# Mutating a minibinder against a CENP-V/GFA domain-containing protein

The target is a CENP-V/GFA domain-containing protein from Pleosporales.

Target sequence: MSSTPETKPDSEVSESIQAPAAADTTIEAYGSCLCRAIIFTLTGAPLNTVLCHCSNCGHASGVGFMANSFYAADQLQIKSQPSSTLKTYIDTNTDSGAVLQRQFCGDCGSPLFTRNEKMEGFVVVCSGALEREMGREWKPAMELWCKGRRGWVPEIEGTKMFEEMF

Starting binder: NRLEELKRQFRAIRDSDDEDQDEAIEEFLQSMQAYGMFMNGPPRDFFDEDITEEEFRRVLALIVRRLRARQ

Predicted complex (target, then binder):
Amino acid sequence: MSSTPETKPDSEVSESIQAPAAADTTIEAYGSCLCRAIIFTLTGAPLNTVLCHCSNCGHASGVGFMANSFYAADQLQIKSQPSSTLKTYIDTNTDSGAVLQRQFCGDCGSPLFTRNEKMEGFVVVCSGALEREMGREWKPAMELWCKGRRGWVPEIEGTKMFEEMF
Amino acid sequence: NRLEELKRQFRAIRDSDDEDQDEAIEEFLQSMQAYGMFMNGPPRDFFDEDITEEEFRRVLALIVRRLRARQ
């Protein structure tokens, strides 16, 4: 039983005003940091997938660009982070003037999520942290700040490319 | 210029009483994607005497709902 019978209080109605046909959330992905202390799930498809070639993304990833998947914040659930292992670096040195919260594993250093206070309701997931087939089949739809693409990195076929951002 | 066009698109959504804003939202969404706003947020000087952060949060909530409905 459900535990409690659906004593369906009216409060359920107010919460679900805009979701009578909730988005299809049957697709799930799993991800983790290198040491697997932090484990997360994602429901539904990403809202967008991007490679960013800007300098800050290159430094944050250590590889010269960052592969990012954009999600609505409620698509992400952090299933495990023992001892508050997830740490946050507040990045205020951005070209846009935005304040970014770059979240990473404090034990192994893996970058995992980025949040932007001005973009409430969104979270950016580092696509390199996706497990199994979702990570293997991941592909960007866009490339941003292509003027910063390192010379050894080829253009990805099929992406929409932008030289700069705002 | 690009900032002023972005603000025009935003105001079109903010100021509409129309429940059917799909075309305006799609136009603004394309601009947001093209200029990297999902990662970097709105450009410098997007907020001014006319455009506030609270209004932006409301419009973002509309966009999130629309994007989730496409799934």

Every structure and binding outcome here is a prediction from a modelled interface, not a measurement.

## R2L, N40W and R44T

With R2L, N40W and R44T, the modelled interface was about as good as before, and the starting design was kept. In binder helix 3, N40 had touched target S96 and made a backbone hydrogen bond to N116. Tryptophan lost that bond but reached target C52, L144 and M165, perhaps an even trade. L2 still met target F166, and T44 made no steady contact.

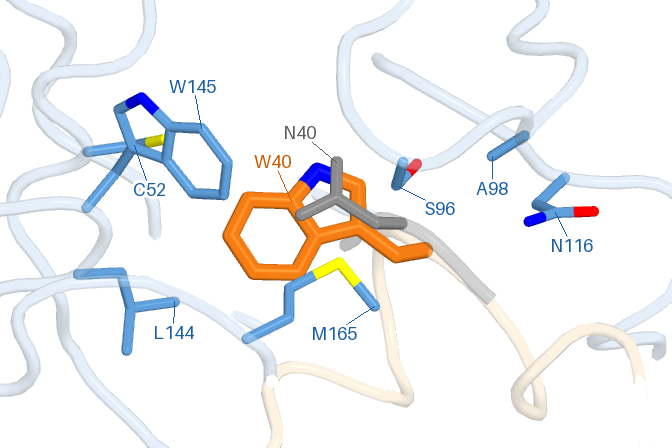
N40W near target C52, S96, L144 and M165, with the old side chain gray, the new one orange and target residues blue. Each close-up shows one of several predicted models, with close polar atoms joined by dashes; the text follows the consensus of the predictions, so the two can differ.

## L60I, V64H and L67N

The helix 4 mutations L60I, V64H and L67N were expected to hurt and were dropped. I60 stayed against target M119 and F122, while H64 kept F122 and added a hydrogen bond to target D74. N67 remained beside target L47. Placing polar groups against hydrophobic partners may have cost more than the new bond returned.

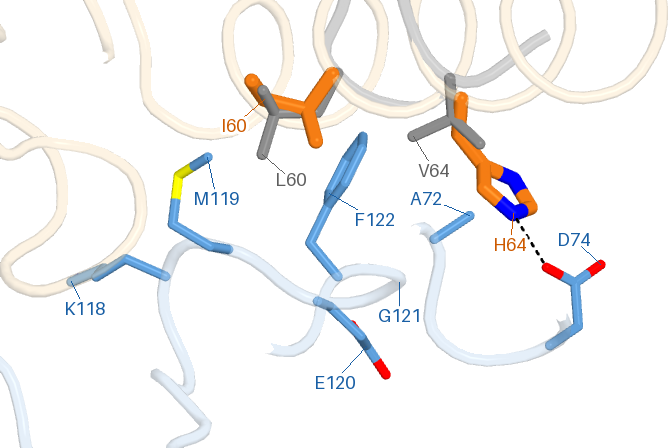
L60I and V64H with target D74, M119 and F122.

## Y35A and F38M

The modelled interface improved with Y35A and F38M, making this candidate the best design so far. Both helix 3 positions kept their target partners: F166 for A35, and F70 and F122 for M38. Binder L3 also reached target F166, and binder Q33 met target N48. Shedding two rigid rings may have let the helix settle more comfortably.

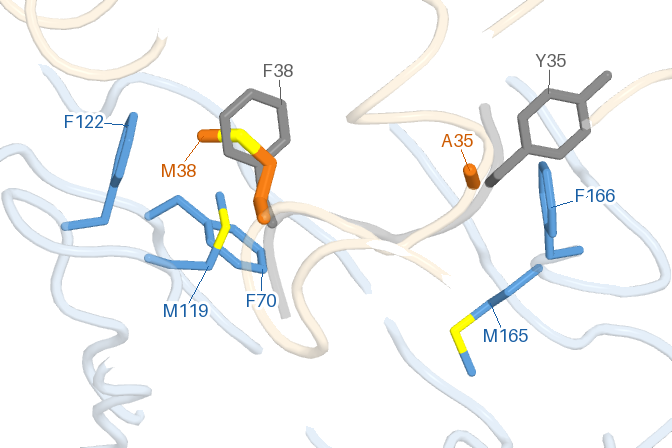
F38M and Y35A with target F70, F122 and F166.

## L6K, F56H and L67K

L6K, F56H and L67K gave what was expected to be a weaker binder, which was set aside. The binder moved, and H56 only grazed target M119, where phenylalanine had rested. The new lysines lay against target F166 and L47, hydrophobic residues that offer a charge little compensation.

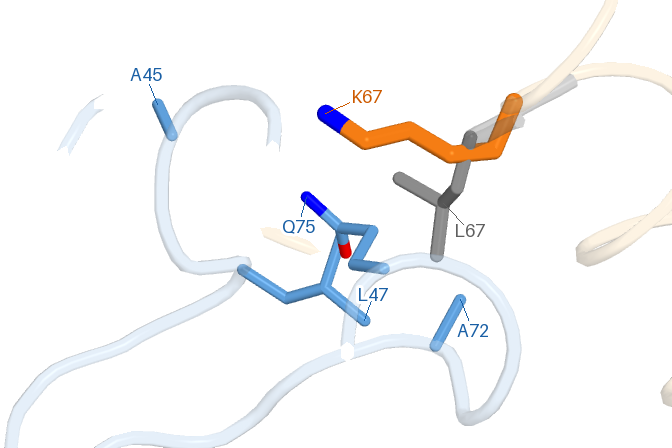
L67K near target L47, with the old binder superimposed on the new pose.

## G41A and L60E

Introducing G41A and L60E made the modelled interface deteriorate sharply, and neither was kept. The binder could no longer be placed reliably. Its L60 had covered target M119, an unfavorable neighbor for a carboxylate, while G41, just after helix 3, may have permitted a turn that alanine resists. Either explanation remained an inference.

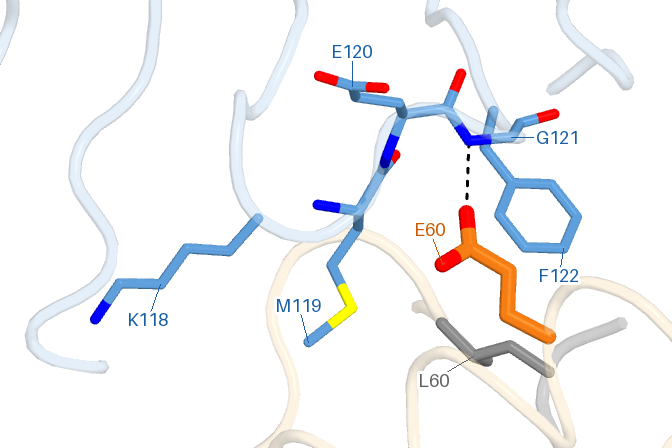
L60E beside target M119 and F122.

## M39Y and P42W

M39Y with P42W was expected to hurt greatly, and the candidate was discarded. Binder M39 had nestled among target F70, L100, T114 and V124, with a backbone hydrogen bond to N116. Tyrosine retained only V124 of these and met N68 and L144, suggesting a poor fit for a rigid ring. Loop residue W42 gained contact with target K118 and M119 and a backbone bond to S96, but binder N40 lost its bond to target N116.

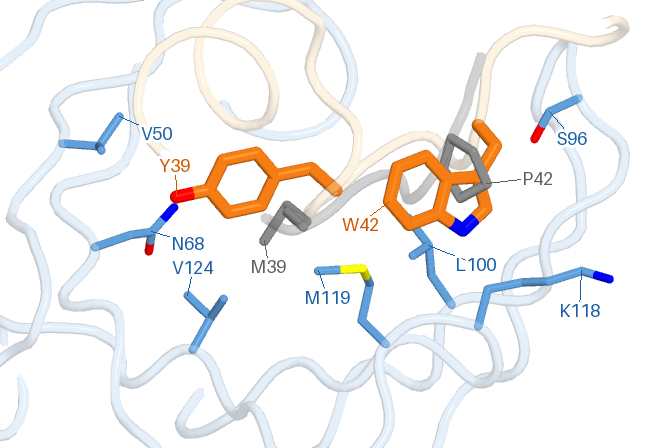
M39Y and P42W with target N68, L100, K118, M119 and V124.

## L3D, L6F and A35L

The candidate carrying L3D, L6F and A35L was expected to bind more weakly and went no further. In helix 1, D3 gave up leucine's contact with target F166, and F6 found no lasting partner. L35 added a backbone hydrogen bond to F166, but binder P43 lost touch with it. Thinner hydrophobic cover on this terminal ring may have outweighed the bond.

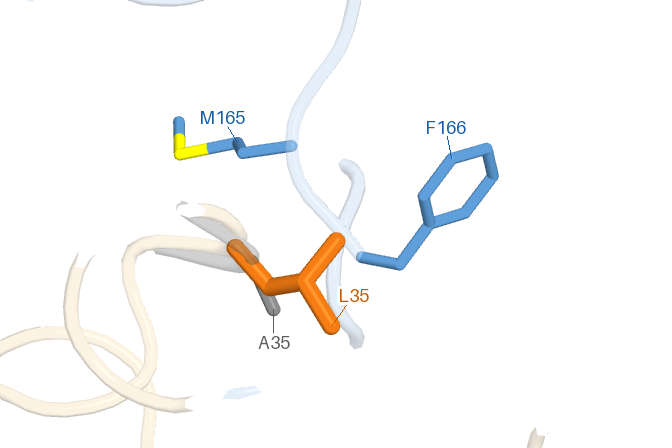
A35L beside target M165 and F166.

## G36V and G41Y

Under G36V and G41Y, the modelled interface deteriorated substantially, so both glycines stayed. Each had only brushed the target. V36 now pressed against target M165 and F166, and Y41 against K118 and M119. The binder was displaced, its A34 and A35 losing target F162 and F166, respectively. The glycines probably allowed a close approach that side chains obstructed.

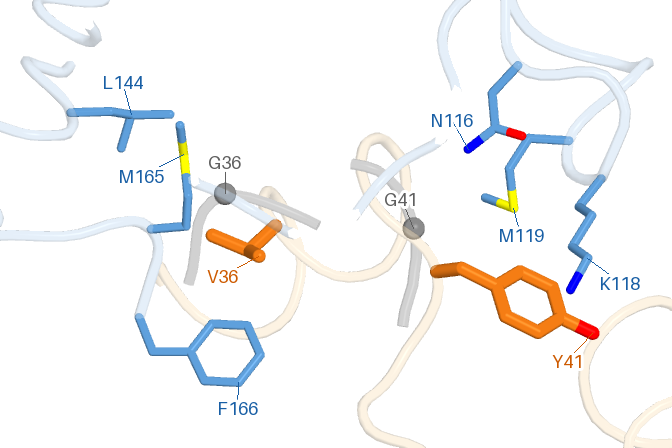
G41Y and G36V with target K118, M119, M165 and F166.

## D18E, M32V and N40H

D18E, M32V and N40H were together expected to help, and all were carried forward. Loop position 18 stayed out of contact, but in helix 3, V32 reached target F162, which methionine had not held. H40 traded the backbone bond to target N116 for one to S96 and leaned on M165. The binder repositioned, bringing its A35 against target F70 and L144 and bonding its L29 backbone to target N48. This new seating may explain the gain.

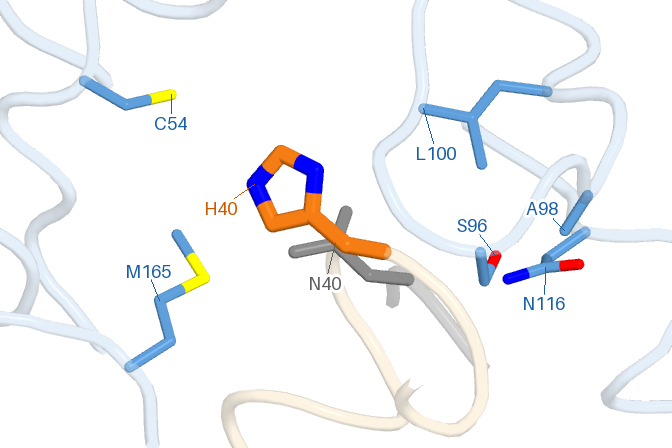
N40H with target S96, N116 and M165.

## M38W, M39A and R68H

A much weaker binder was expected from M38W, M39A and R68H, and none was retained. W38 kept methionine's partners, target F70, M119 and F122, though its bulk may have disturbed the fit. A39 lost target N68 and scarcely reached F70, probably leaving a gap. In helix 4, H68 replaced a salt bridge to target D74 with a hydrogen bond.

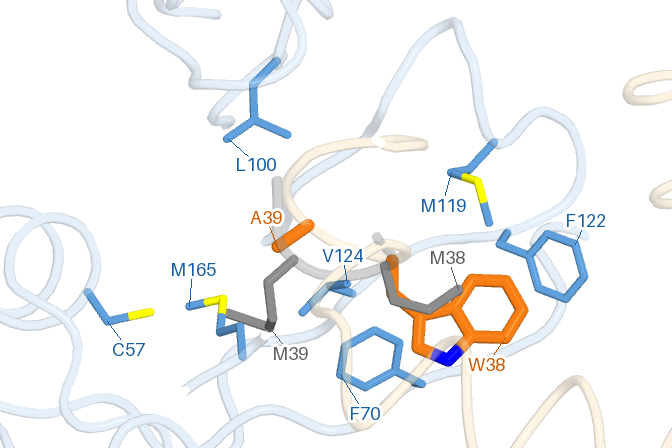
M38W and M39A with target F70, L100, M119 and F122.

## D45G, F56L and R57K

With D45G, F56L and R57K the modelled interface improved, and the candidate became the best design so far. In helix 4, K57 lay against target E120, which arginine had only skimmed, keeping a positive charge near the acid. L56 retained target K118 but lost M119, and loop position 45 remained out of contact. These modest changes did not clearly explain the gain.

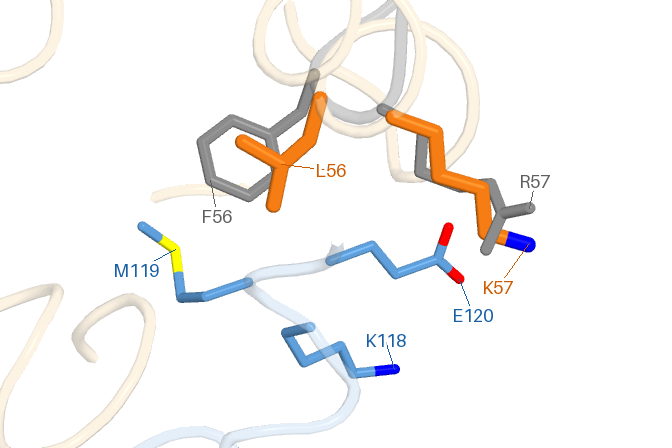
F56L and R57K with target K118, M119 and E120.

## V32P and F46L

V32P and F46L were expected to make little difference and were not adopted. P32 kept target F162 and added M142, while loop position 46 had no steady partner before or after. Proline is compact, nonpolar and often tolerated near the start of a helix, which may be why it could stand in for valine.

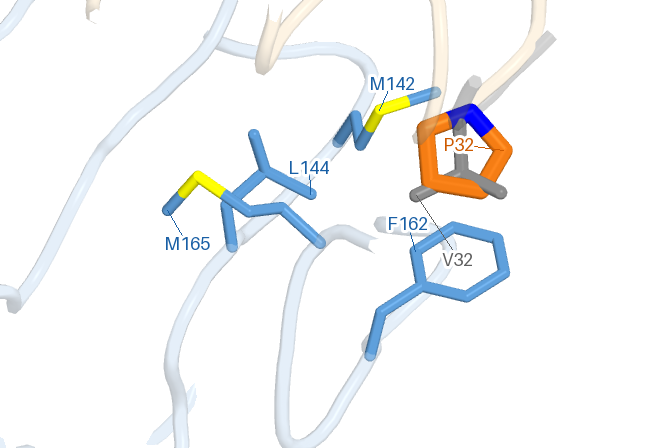
V32P with target M142 and F162.

## V32W, A35L and M38V

Combining V32W, A35L and M38V was expected to hurt, leaving the best design so far in place. W32 extended from target F162 to E164 and M165, L35 exchanged target L144 for N48 and M142, and the shorter V38 lost target M119. Binder I63 and V64 both left target F122, suggesting that reshaping helix 3 unseated helix 4.

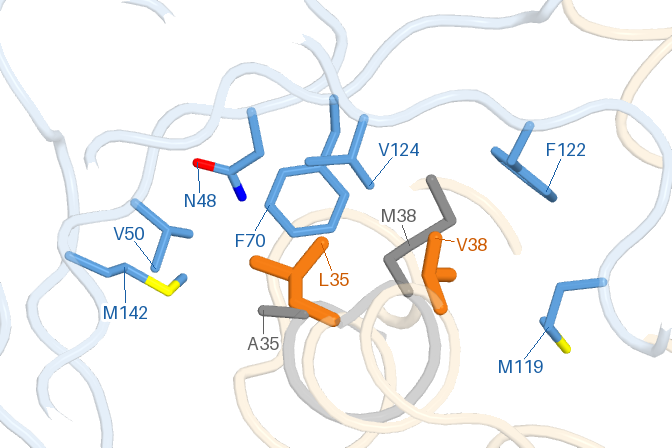
M38V and A35L with target N48, F70, M119, F122 and M142.

## S31A, M38L and E53L

The modelled interface deteriorated severely with S31A, M38L and E53L, which were all dropped. L38 held target F70 and F122 but missed M119, perhaps lacking methionine's reach. In helix 4, L53 still touched target K118 but could not form glutamate's salt bridge. Loop position 31 lost only a faint contact with target M142.

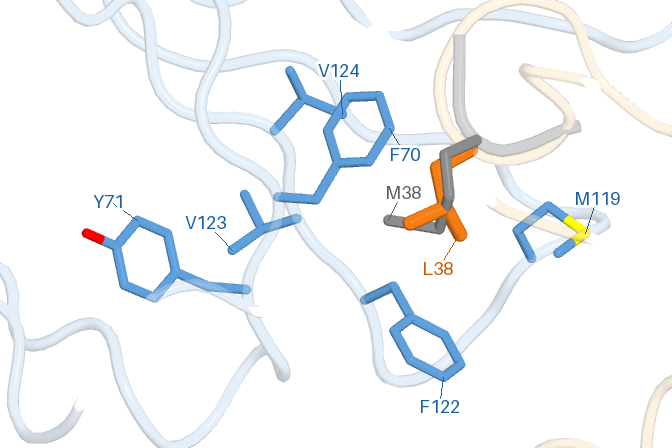
M38L with target F70, M119 and F122.

## Q30F, G36P and M38I

Q30F, G36P and M38I produced an expected far weaker binder and were not pursued. F30 was as marginal a contact as glutamine. P36 met target L144, M165 and F166, but a mid-helix proline disrupts backbone hydrogen bonding. I38 lost target M119, and binder I63 and V64 again parted from target F122.

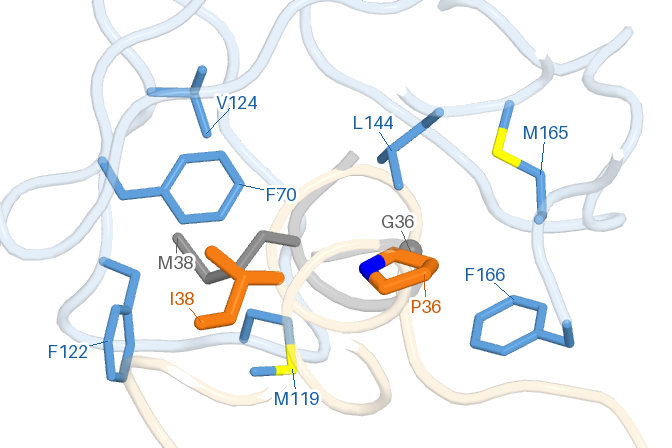
M38I and G36P with target M119, F122, L144 and F166.

## M39W, H40I and K57T

The set M39W, H40I and K57T was expected to hurt considerably and was discarded. W39 kept target C52, N68 and F70 and added C57, T114, V124 and M165, possibly overfilling the pocket. I40 stayed on target M165 and made backbone bonds to S96 and N116, while T57 lost target E120. Extra contacts did not amount to a better predicted fit.

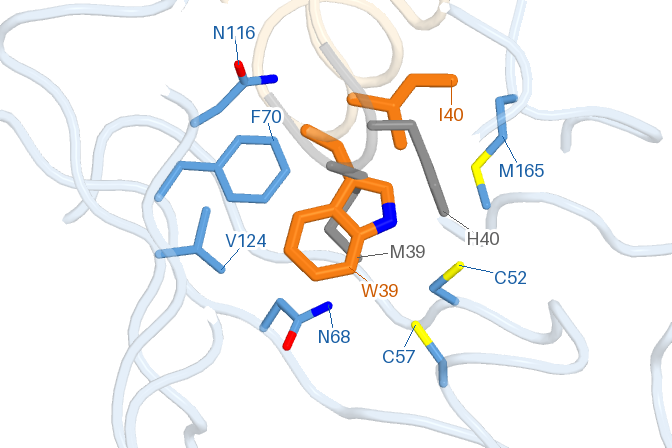
M39W and H40I with target C52, F70, N116, V124 and M165.

## M39S, P43Y and K57Y

After M39S, P43Y and K57Y, the modelled interface deteriorated drastically, and none was carried forward. No dependable binding arrangement emerged. Small, polar serine could hardly replace methionine against target C52, N68 and F70. The tyrosines also replaced a loop proline touching target F166 and the lysine beside target E120, so the cause could not be isolated.

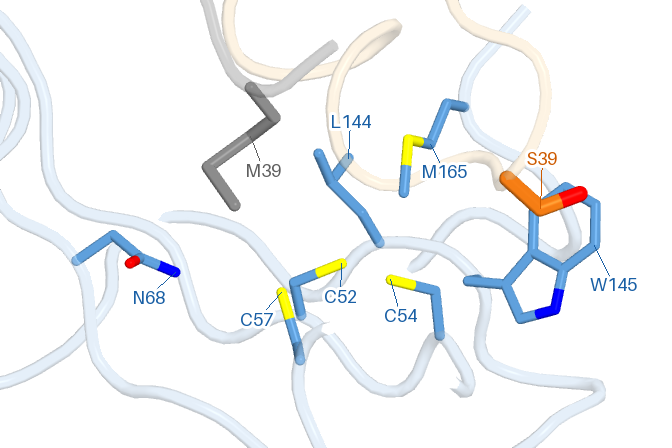
M39S near target C52 and N68, with the variant superimposed on the earlier design's pose.

## The final design

The best design overall carried D18E, M32V, Y35A, F38M, N40H, D45G, F56L and R57K. It was expected to be a much stronger binder than the starting design, and its interface was predicted with confidence.

Final binder: NRLEELKRQFRAIRDSDEEDQDEAIEEFLQSVQAAGMMMHGPPRGFFDEDITEEELKRVLALIVRRLRARQ

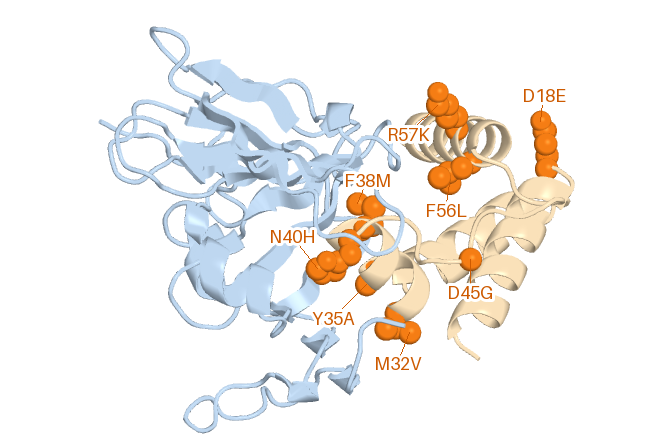
The final complex, with the target pale blue, the binder pale orange and side chains that differ from the start as orange spheres.

## What this target wants

Because mutations came in groups, these preferences are inferences. The predictions favor flexible, unbranched methionines in binder helix 3: M38 against target F70, M119 and F122, and M39 against target C52, N68 and F70. Every candidate that replaced either methionine fared worse. Around them, they favor alanine at binder position 35, glycines at 36 and 41, and compact valine or proline at 32, facing target F162. Position 40 appears more tolerant, accepting histidine or tryptophan beside target M165.

Along binder helix 4, the predictions favor nonpolar L60, I63 and V64 over target F122, and L67 against target L47. Complementary charges border this patch, with binder E53, K57 and R68 facing target K118, E120 and D74, respectively.

The changes to avoid are polar or charged groups on the hydrophobic patch, loss of the bordering charges, and added bulk where helix 3 lies close to the target, even when that bulk brings new contacts.